# Fitting an antibody to a Ruminococcus carrier-like protein

An arginine projects from a helix of the target, a Se/S carrier protein-like domain-containing protein from Ruminococcus, and meets both chains of an antibody Fv. The structures and binding outcomes described here are computed by a model, not measured.

Target sequence: MLECKAAMVSYTQANRAKRVLQQHGISSAIYRLEHLGPEGCGFVLNANADCGRVSALLSREGIPFRSPQEGRDVR

Starting antibody: VH: QVQLQESGPGLVKPSQTLSLTCSFSGFSMSSSVFELGWIRQPSGKGLEWLAHIRGNDDKFYNPSLKSRLTISKDTSKNQVSLKITSVTAADTAVYFCAHEDETIVSLAYWGQGTLVTVSS VL: DIQMTQSTSSLSASVGDRVTITCRASQSVGKTLNWYQQKPGKAVKLLIYYTSKLQSGVPSRFSGSGSGTDYTLTISSLQQEDFATYFCQQNYGGRYTFGQGTKLEIK

Predicted structure:
């Protein structure tokens, strides 16, 4: 299926997101960016699910994120 | 298959406590992603969310009603209960329980509703 | 607390019409916006979740869109069975609120 990459402002918020996703059976990893992104985000959350589901879960929990992008390898 | 059924007293006198029970099957209350809530609808009016409870026992209440609401779960009976204290005629409504589908993260499953009338 | 406003309480339309129902939130809800259909004597039915995702079994003539505070439900070609009341609902941050409802009536 899919992976979803979302920019996170802080490690704390990225870790909250990872825990929420884990509760829903979605594996994820957190990567630190070498430089802050355009919206001040220093982390990327890479989740093994479609962005619709990831975004819905994070938003329901009030976890801020930016610019979710699908990372599909198969076209 | 997911099924929900509300149970309530039908008639309650003003100032008393209204007790409602949602019995359900087809999903587990012990799941960490369990979520079930209560919504009411006065005759001819809109839907009003009251409360919901999660598997970890986190509870969420409508702020305008919070002081009168208590939601709880009974894992052994597969039931979720709602109590509303100090009822008035304004609490007359059809009461629904609804369950959030963990995949789509929305209230996909609703009971048929139970009418509660608050009257002297 | 997030307030949801459906500015139109009732709407008259004919079979075959394109109908748009709007919903405004008092603050951004991060696209955590759902649409429900209610007919007299029937259970409440989820139509659209997360702004634009179609629930299983819902006809493709239903669609949703929006972002931030402004959301719409569109029925592209109204059918007899679509005359009902439609509610928007948000669950941003884990607390739900519903709009007041828009009743869609046959003209």
């Amino acid at each position: 299926m899919l992976e979803c990459k979302a920019a996170m402002v802080s490690y704390t918020q990225a870790n909250r997101a990872k825990r929420v996703l884990q509760q829903h059976g979605i594996s994820s990893a957190i990567y630190r960016l070498e430089h802050l992104g355009p919206e001040g985000c220093g982390f990327v959350l890479n989740a093994n699910a479609d962005c619709g589901r990831v975004s819905a879960l994070l938003s329901r929990e009030g976890i801020p994120f930016r610019s979710p992008q699908e990372g599909r390898d198969v076209r | 298959q997911v099924q929900l059924q509300e149970s309530g007293p039908g008639l309650v006198k003003p100032s008393q406590t209204l007790s409602l029970t949602c019995s359900f099957s087809g999903f587990s209350m012990s799941s960490s992603v369990f979520e079930l809530g209560w919504i009411r609808q006065p005759s001819g009016k809109g839907l009003e969310w009251l409360a919901h409870i999660r598997g970890n026992d986190d509870k969420f209440y409508n702020p305008s009603l919070k002081s009168r609401l208590t939601i709880s779960k009974d894992t052994s009976k597969n039931q979720v209960s709602l109590k509303i204290t100090s009822v008035t005629a304004a609490d007359t409504a059809v009461y629904f329980c609804a369950h959030e589908d963990e995949t789509i993260v929305s209230l996909a499953y609703w009971g048929q509703g139970t009418l509660v009338t608050v009257s002297s | 607390d997030i307030q949801m406003t459906q500015s139109t309480s009732s709407l008259s339309a004919s079979v075959g019409d394109r109908v748009t129902i709007t919903c405004r939130a008092s603050q951004s809800v991060g696209k955590t916006l759902n649409w429900y259909q209610q007919k007299p004597g029937k259970a409440v039915k989820l139509l659209i979740y997360y702004t634009s995702k179609l629930q299983s079994g819902v006809p493709s003539r239903f669609s949703g869109s929006g972002s931030g505070t402004d959301y719409t439900l569109t029925i592209s070609s109204l059918q007899q069975e679509d005359f009902a009341t439609y509610f928007c609902q948000q669950n941003y941050g884990g607390r739900y609120t519903f709009g007041q409802g828009t009743k869609l009536e046959i003209k």

Numbering runs sequentially along each chain. Antibody residues are marked HC (heavy chain) or LC (light chain), and unmarked residues belong to the target.

That arginine, Arg60, initially forms salt bridges with HC Glu35 and HC Glu100, while its backbone hydrogen-bonds to LC Gly93 and LC Gly94. HC Val105 rests against Ala56, Leu57 and Arg60.

## Variant 1

Is HC Thr103→Asp/LC Gly30→Ser predicted to bind more strongly than the start?

Prediction: Yes, it appears to, and it becomes the current lead.

In CDR-H3, threonine only grazes Arg53, whereas aspartate forms a salt bridge with it. LC Ser30 loses the glycine's backbone hydrogen bond to Ser59, and LC Tyr50 gains a hydrogen bond to Ser55. The charge pairing plausibly helps, though neither replacement is tested alone.

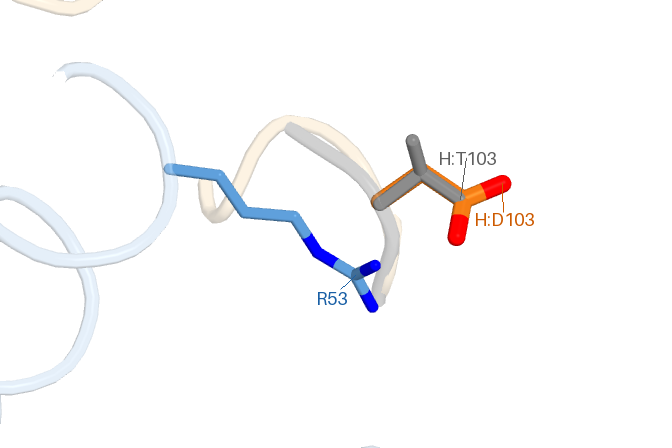
HC Thr103→Asp beside Arg53, with the old side chain gray, the new one orange and the target blue. These views use one predicted model apiece and draw its polar contacts as dashes; the text goes by what most predictions agree on, which may be fewer bonds.

## Variant 2

What does LC Thr32→Arg/LC Gly93→Asp mean for target engagement?

Prediction: Probably much weaker engagement.

In the current lead, LC Thr32 touches Ser59 and LC Gly93 bonds to the backbone of Ser59 and Arg60. The variant cannot be placed reliably. Either larger, charged side chain might obstruct this close approach.

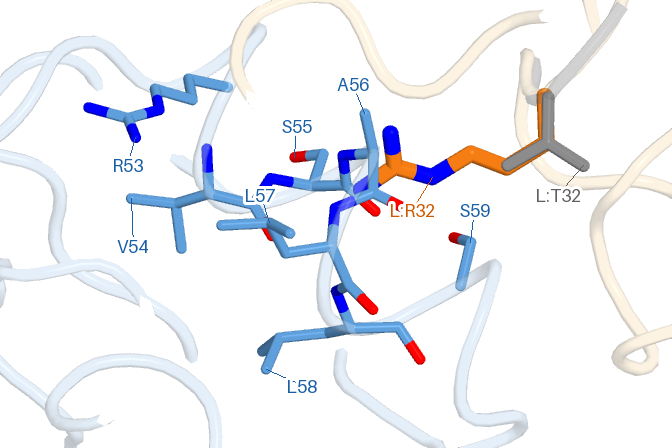
LC Thr32→Arg overlaid on the earlier pose, near Ala56 and Ser59.

## Variant 3

In which direction, if any, does LC Gly94→Leu move binding?

Prediction: Sharply downward.

This CDR-L3 glycine bonds to Arg60 backbone to backbone, and with leucine no dependable binding arrangement emerges. The loop probably needs glycine's small size or its unusual freedom of backbone angles.

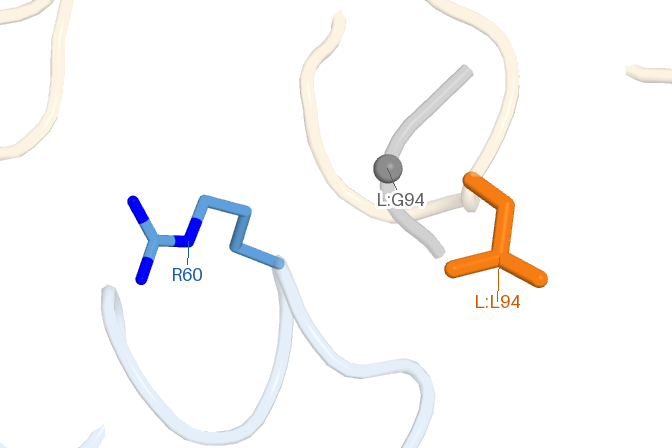
LC Gly94→Leu overlaid on the earlier pose, near Arg60.

## Variant 4

With HC Arg54→Asp/HC Glu100→Gln, is binding tightened or loosened?

Prediction: Greatly loosened, by the look of it.

HC Arg54 sits near the like charge of Arg60 but forms a salt bridge with Glu61. The replacements remove the charges behind both that bridge and the one from HC Glu100 to Arg60. Either loss could matter, though the variant's structure is uncertain.

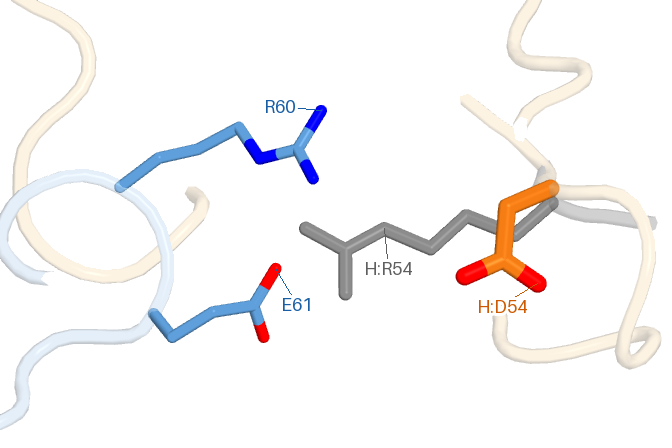
HC Arg54→Asp overlaid on the earlier pose, near Arg60 and Glu61.

## Variant 5

Is HC Val33→Thr predicted to bind more strongly?

Prediction: No, it appears comparable, so valine stays.

Threonine has valine's branched shape and leans on His24 as valine does, which may explain the tolerance. Elsewhere, HC Glu100 loses its packing against Arg60 but keeps the salt bridge.

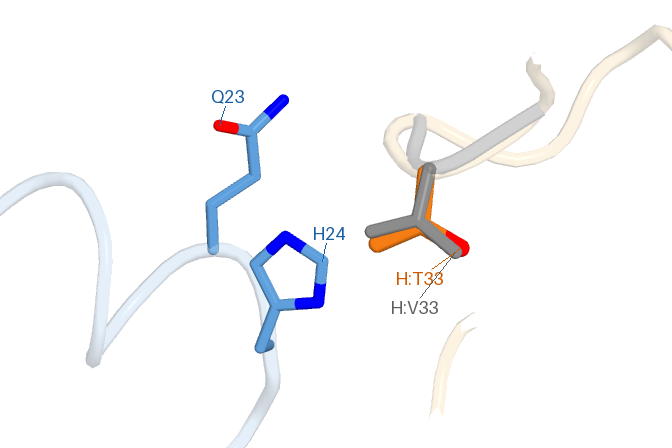
HC Val33→Thr with Gln23 and His24.

## Variant 6

What follows for target engagement from HC Arg54→Glu/LC Tyr50→Thr?

Prediction: Probably far weaker engagement.

The current lead pairs HC Arg54 with Glu61 and lays LC Tyr50 against Gly52 and Ser55. The variant yields no trustworthy structure, but glutamate could repel Glu61, and threonine may be too short to replace the ring.

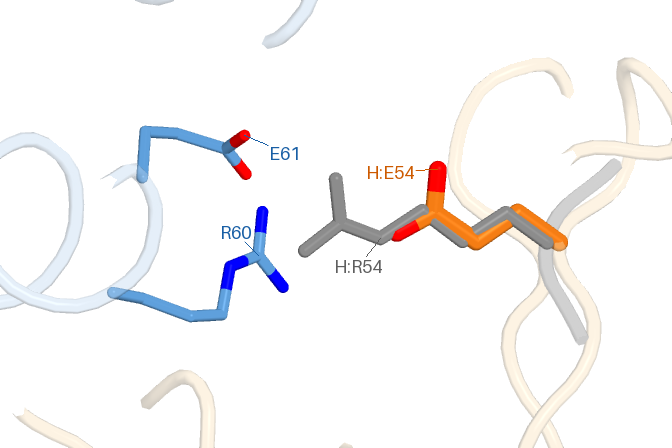
HC Arg54→Glu overlaid on the earlier pose, near Arg60 and Glu61.

## Variant 7

Which way does binding shift with HC Val33→Gln/LC Lys53→Arg?

Prediction: Downward; binding deteriorates.

Glutamine keeps valine's contact with His24. LC Arg53 forms a salt bridge with Asp50 and rests on Gly52, both of which lysine hardly reaches. These seemingly favorable contacts do not explain the decline.

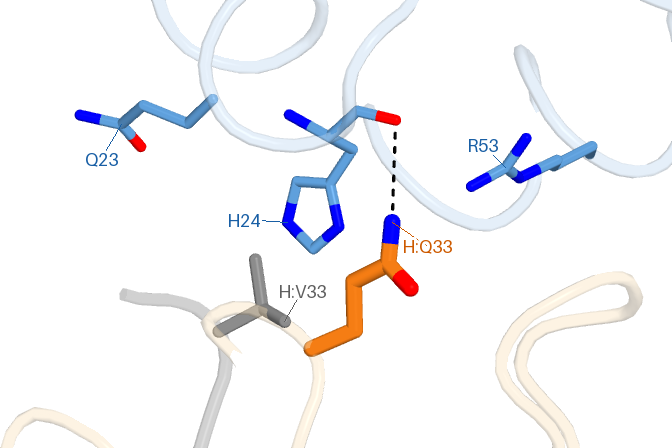
HC Val33→Gln with Gln23, His24 and Arg53.

## Variant 8

Does HC Val33→Glu tighten or loosen binding?

Prediction: It seems to loosen it.

Glutamate still touches His24 and adds a salt bridge to Arg53, but LC Tyr50 loses its Gly52 contact and its hydrogen bond to Ser55. Arg53 already pairs with HC Asp103, so another acid may not repay the cost of shedding its surrounding water.

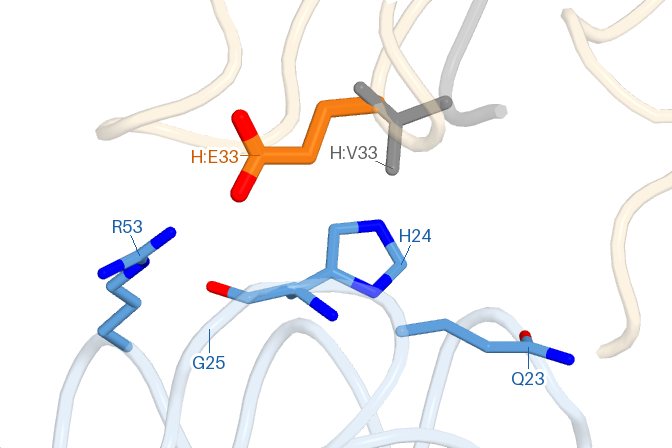
HC Val33→Glu with His24 and Arg53.

## Variant 9

Is HC Glu35→Tyr/LC Thr32→Tyr expected to bind more strongly?

Prediction: No, it appears to bind far more weakly.

Bulky rings replace an acid paired with Arg60 and a small residue against Ser59. Crowding is a reasonable guess, but the modelled complex is too uncertain to locate it.

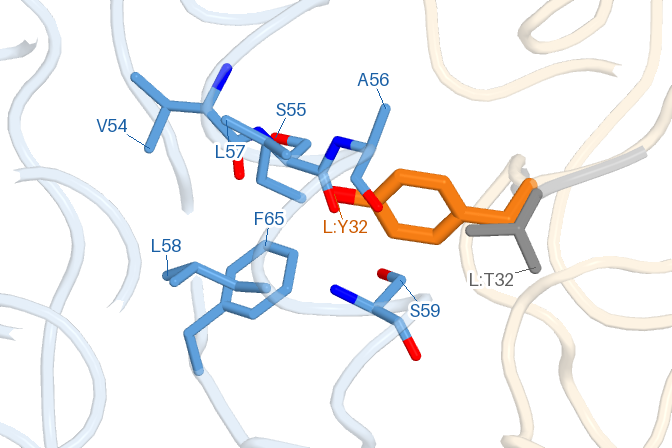
LC Thr32→Tyr overlaid on the earlier pose, near Ala56, Ser59 and Phe65.

## Variant 10

What is the consequence of LC Thr32→Ala for engagement?

Prediction: Probably stronger engagement, making this the current lead.

Alanine keeps the Ser59 contact, and nearby LC Ser30 gains hydrogen bonding to Ser59, including a backbone link. A smaller side chain may let CDR-L1 settle better against the helix. That apparently outweighs lost packing between HC Glu100 and Arg60, and the loss of LC Tyr50's Gly52 contact and Ser55 hydrogen bond.

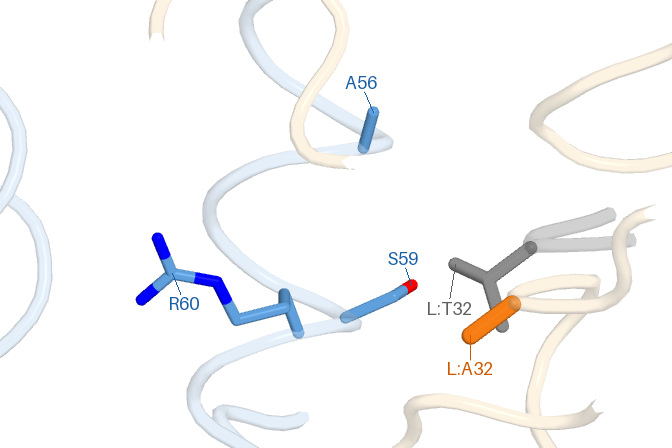
LC Thr32→Ala with Ala56, Ser59 and Arg60.

## Variant 11

In which direction does LC Tyr50→Asn/LC Tyr92→Asn take binding?

Prediction: Downward; binding weakens.

LC Tyr50 covers Ser55 and Ala56, whereas its replacement contacts Gly52 and bonds to that backbone. LC Asn92 only skims Ser59 and Gly62, where tyrosine lies snugly. LC Ser30 trades its Ser59 bonds for contact with Phe65, and LC Ala32 slips off Ser59, although LC Asn91 gains a backbone bond there. The new contacts seem a poor substitute for broad aromatic surfaces.

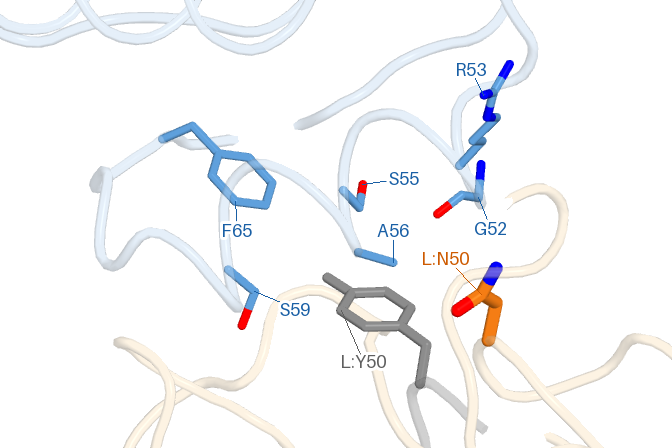
LC Tyr50→Asn with Gly52, Ser55 and Ala56.

## Variant 12

With LC Tyr50→Trp/LC Gly93→Arg, is binding tighter or looser?

Prediction: Much looser, it seems.

Tryptophan enlarges the ring over Ser55 and Ala56, while arginine adds a long side chain where CDR-L3 meets the backbone of Ser59 and Arg60. The new contacts are unresolved, and either replacement could spoil the fit.

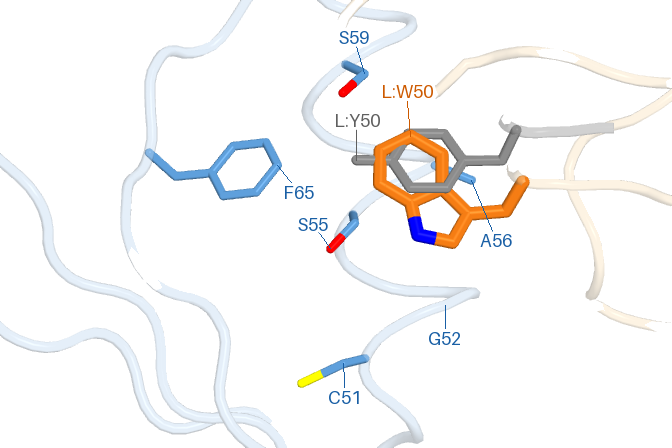
LC Tyr50→Trp with Gly52, Ser55 and Ala56.

## Variant 13

Is HC Asp103→Glu/LC Tyr50→Glu predicted to bind more strongly?

Prediction: No, it appears to bind much more weakly.

The acid paired with Arg53 grows longer, and a charge replaces the ring on Ser55 and Ala56. That uncharged patch may suit glutamate poorly, but no reliable structure emerges and the effects cannot be separated.

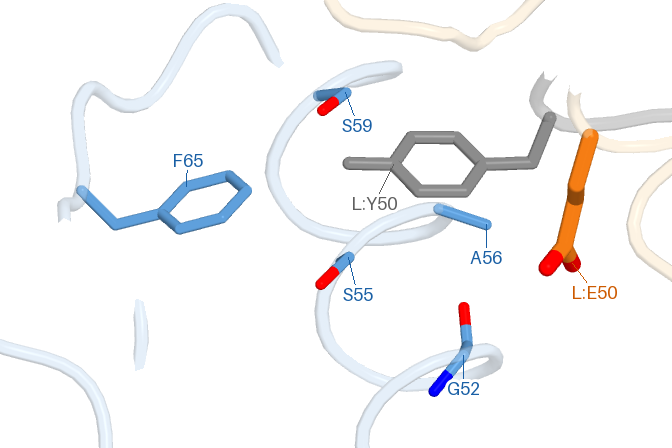
LC Tyr50→Glu with Gly52, Ser55 and Ala56.

## Variant 14

How does HC Val33→Asn/LC Asn91→Asp affect engagement?

Prediction: It probably weakens it greatly.

In the current lead, these positions touch His24 and Arg60 respectively. An acid near Arg60 sounds attractive, yet a buried charge needs good geometry to pay off. With the variant's placement in doubt, the cause stays open.

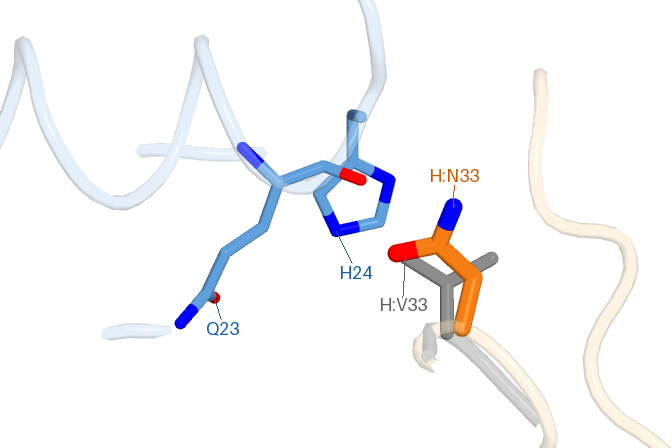
HC Val33→Asn overlaid on the earlier pose, near Gln23 and His24.

## Variant 15

Which way does binding move with HC Glu35→Ile/LC Asn91→Tyr?

Prediction: Upward; binding improves, and this becomes the current lead.

Isoleucine gives up glutamate's salt bridge and scarcely reaches Arg60, while tyrosine takes over asparagine's packing against it. LC Ala32 eases away from Ser59. An aromatic ring can lie favorably against arginine's flat, charged group, and HC Glu100 still supplies a countercharge. Either replacement, or both, may account for the gain.

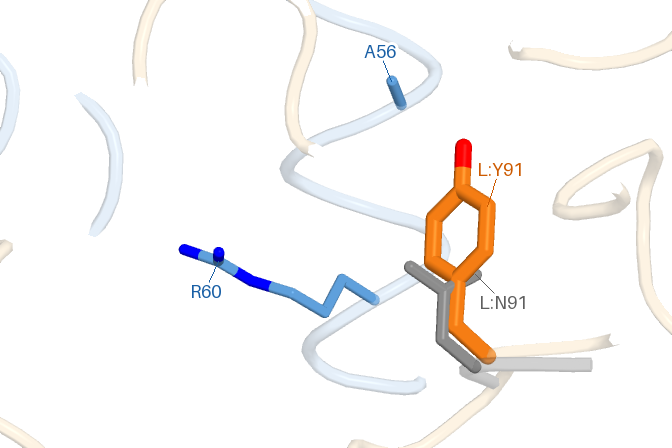
LC Asn91→Tyr with Ala56 and Arg60.

## Variant 16

Does LC Ala32→Asp/LC Tyr91→Gly tighten or loosen binding?

Prediction: It appears to loosen it greatly.

Aspartate reaches further than alanine, touching Ala56 and hydrogen-bonding to Ser59, but glycine leaves Arg60 without the ring. Backbone bonds from LC Ser30 to Ser59 and LC Gly93 to Arg60 also vanish. Gains from LC Tyr50 on Gly52 and LC Lys53 pairing with Asp50 apparently cannot compensate.

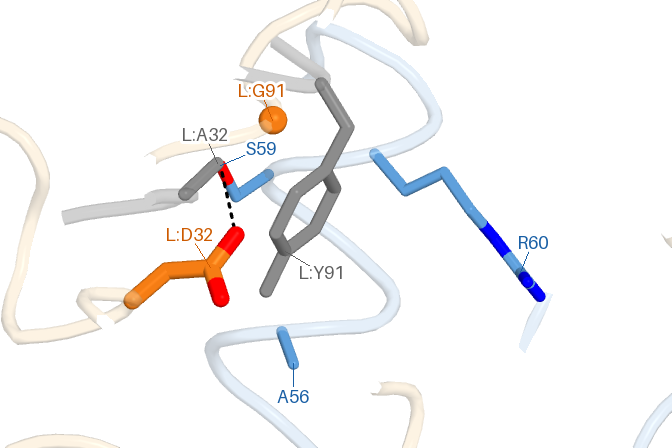
LC Ala32→Asp/LC Tyr91→Gly with Ala56, Ser59 and Arg60.

## Variant 17

Is LC Tyr91→Asp expected to bind more strongly?

Prediction: No, it appears to bind far more weakly.

Aspartate merely brushes Ser59 and Arg60, forming no salt bridge. This lone replacement suggests that covering Arg60 matters more here than offering an opposite charge.

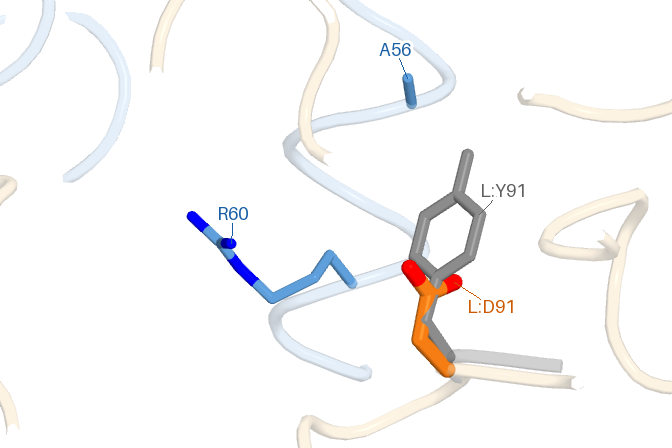
LC Tyr91→Asp with Ala56 and Arg60.

## Variant 18

What does LC Ser30→Tyr/LC Tyr91→Lys do to engagement?

Prediction: It probably weakens it severely.

Tyrosine adds bulk where serine makes a backbone bond to Ser59, and lysine swaps the ring on Arg60 for a like charge. Crowding and repulsion are both plausible, though no convincing complex confirms either.

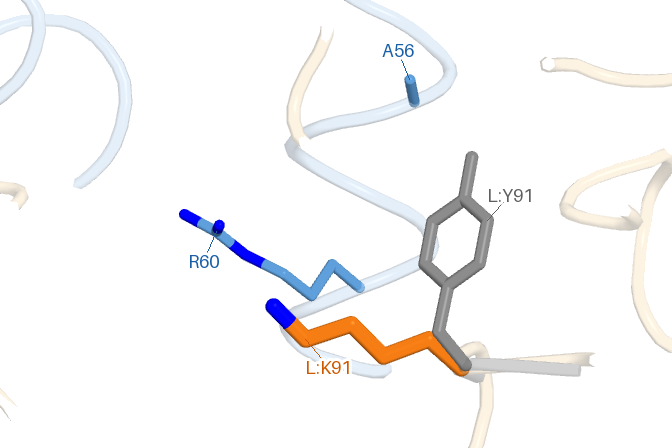
LC Tyr91→Lys overlaid on the earlier pose, near Ala56 and Arg60.

## What the target asks of a binder

Variant 15 is the best overall, with much stronger predicted binding than the start. It carries HC Glu35→Ile/HC Thr103→Asp/LC Gly30→Ser/LC Thr32→Ala/LC Asn91→Tyr.

Final antibody: VH: QVQLQESGPGLVKPSQTLSLTCSFSGFSMSSSVFILGWIRQPSGKGLEWLAHIRGNDDKFYNPSLKSRLTISKDTSKNQVSLKITSVTAADTAVYFCAHEDEDIVSLAYWGQGTLVTVSS VL: DIQMTQSTSSLSASVGDRVTITCRASQSVSKALNWYQQKPGKAVKLLIYYTSKLQSGVPSRFSGSGSGTDYTLTISSLQQEDFATYFCQQYYGGRYTFGQGTKLEIK

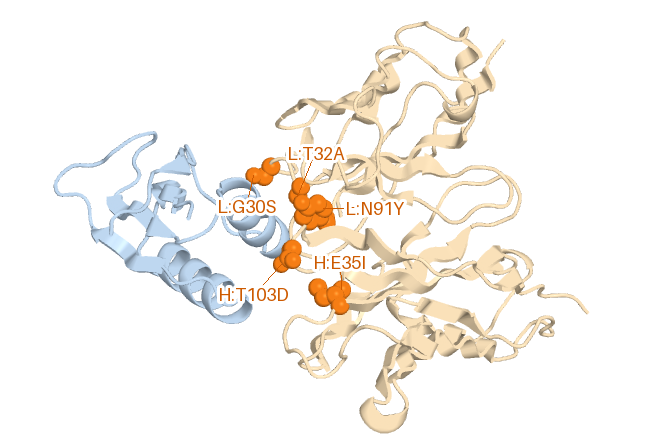
The final complex, with the target pale blue, the antibody pale orange and side chains that differ from the start as orange spheres.

The predictions favor surrounding Arg60 with an aromatic ring at LC 91, an acid at HC 100 and backbone bonds from glycines at LC 93 and LC 94. HC Val105 adds nonpolar contact but is never varied. Around this core, they favor HC Asp103 opposite Arg53, HC Arg54 opposite Glu61, tyrosines at LC 50 and LC 92, small residues at LC 30 and LC 32 beside Ser59, and valine or threonine at HC 33 against His24. Many of these preferences rest on paired replacements.

The clearest things to avoid, each predicted from a single replacement, are bulk at LC 94 and an acid at LC 91 or HC 33, even with a target arginine nearby.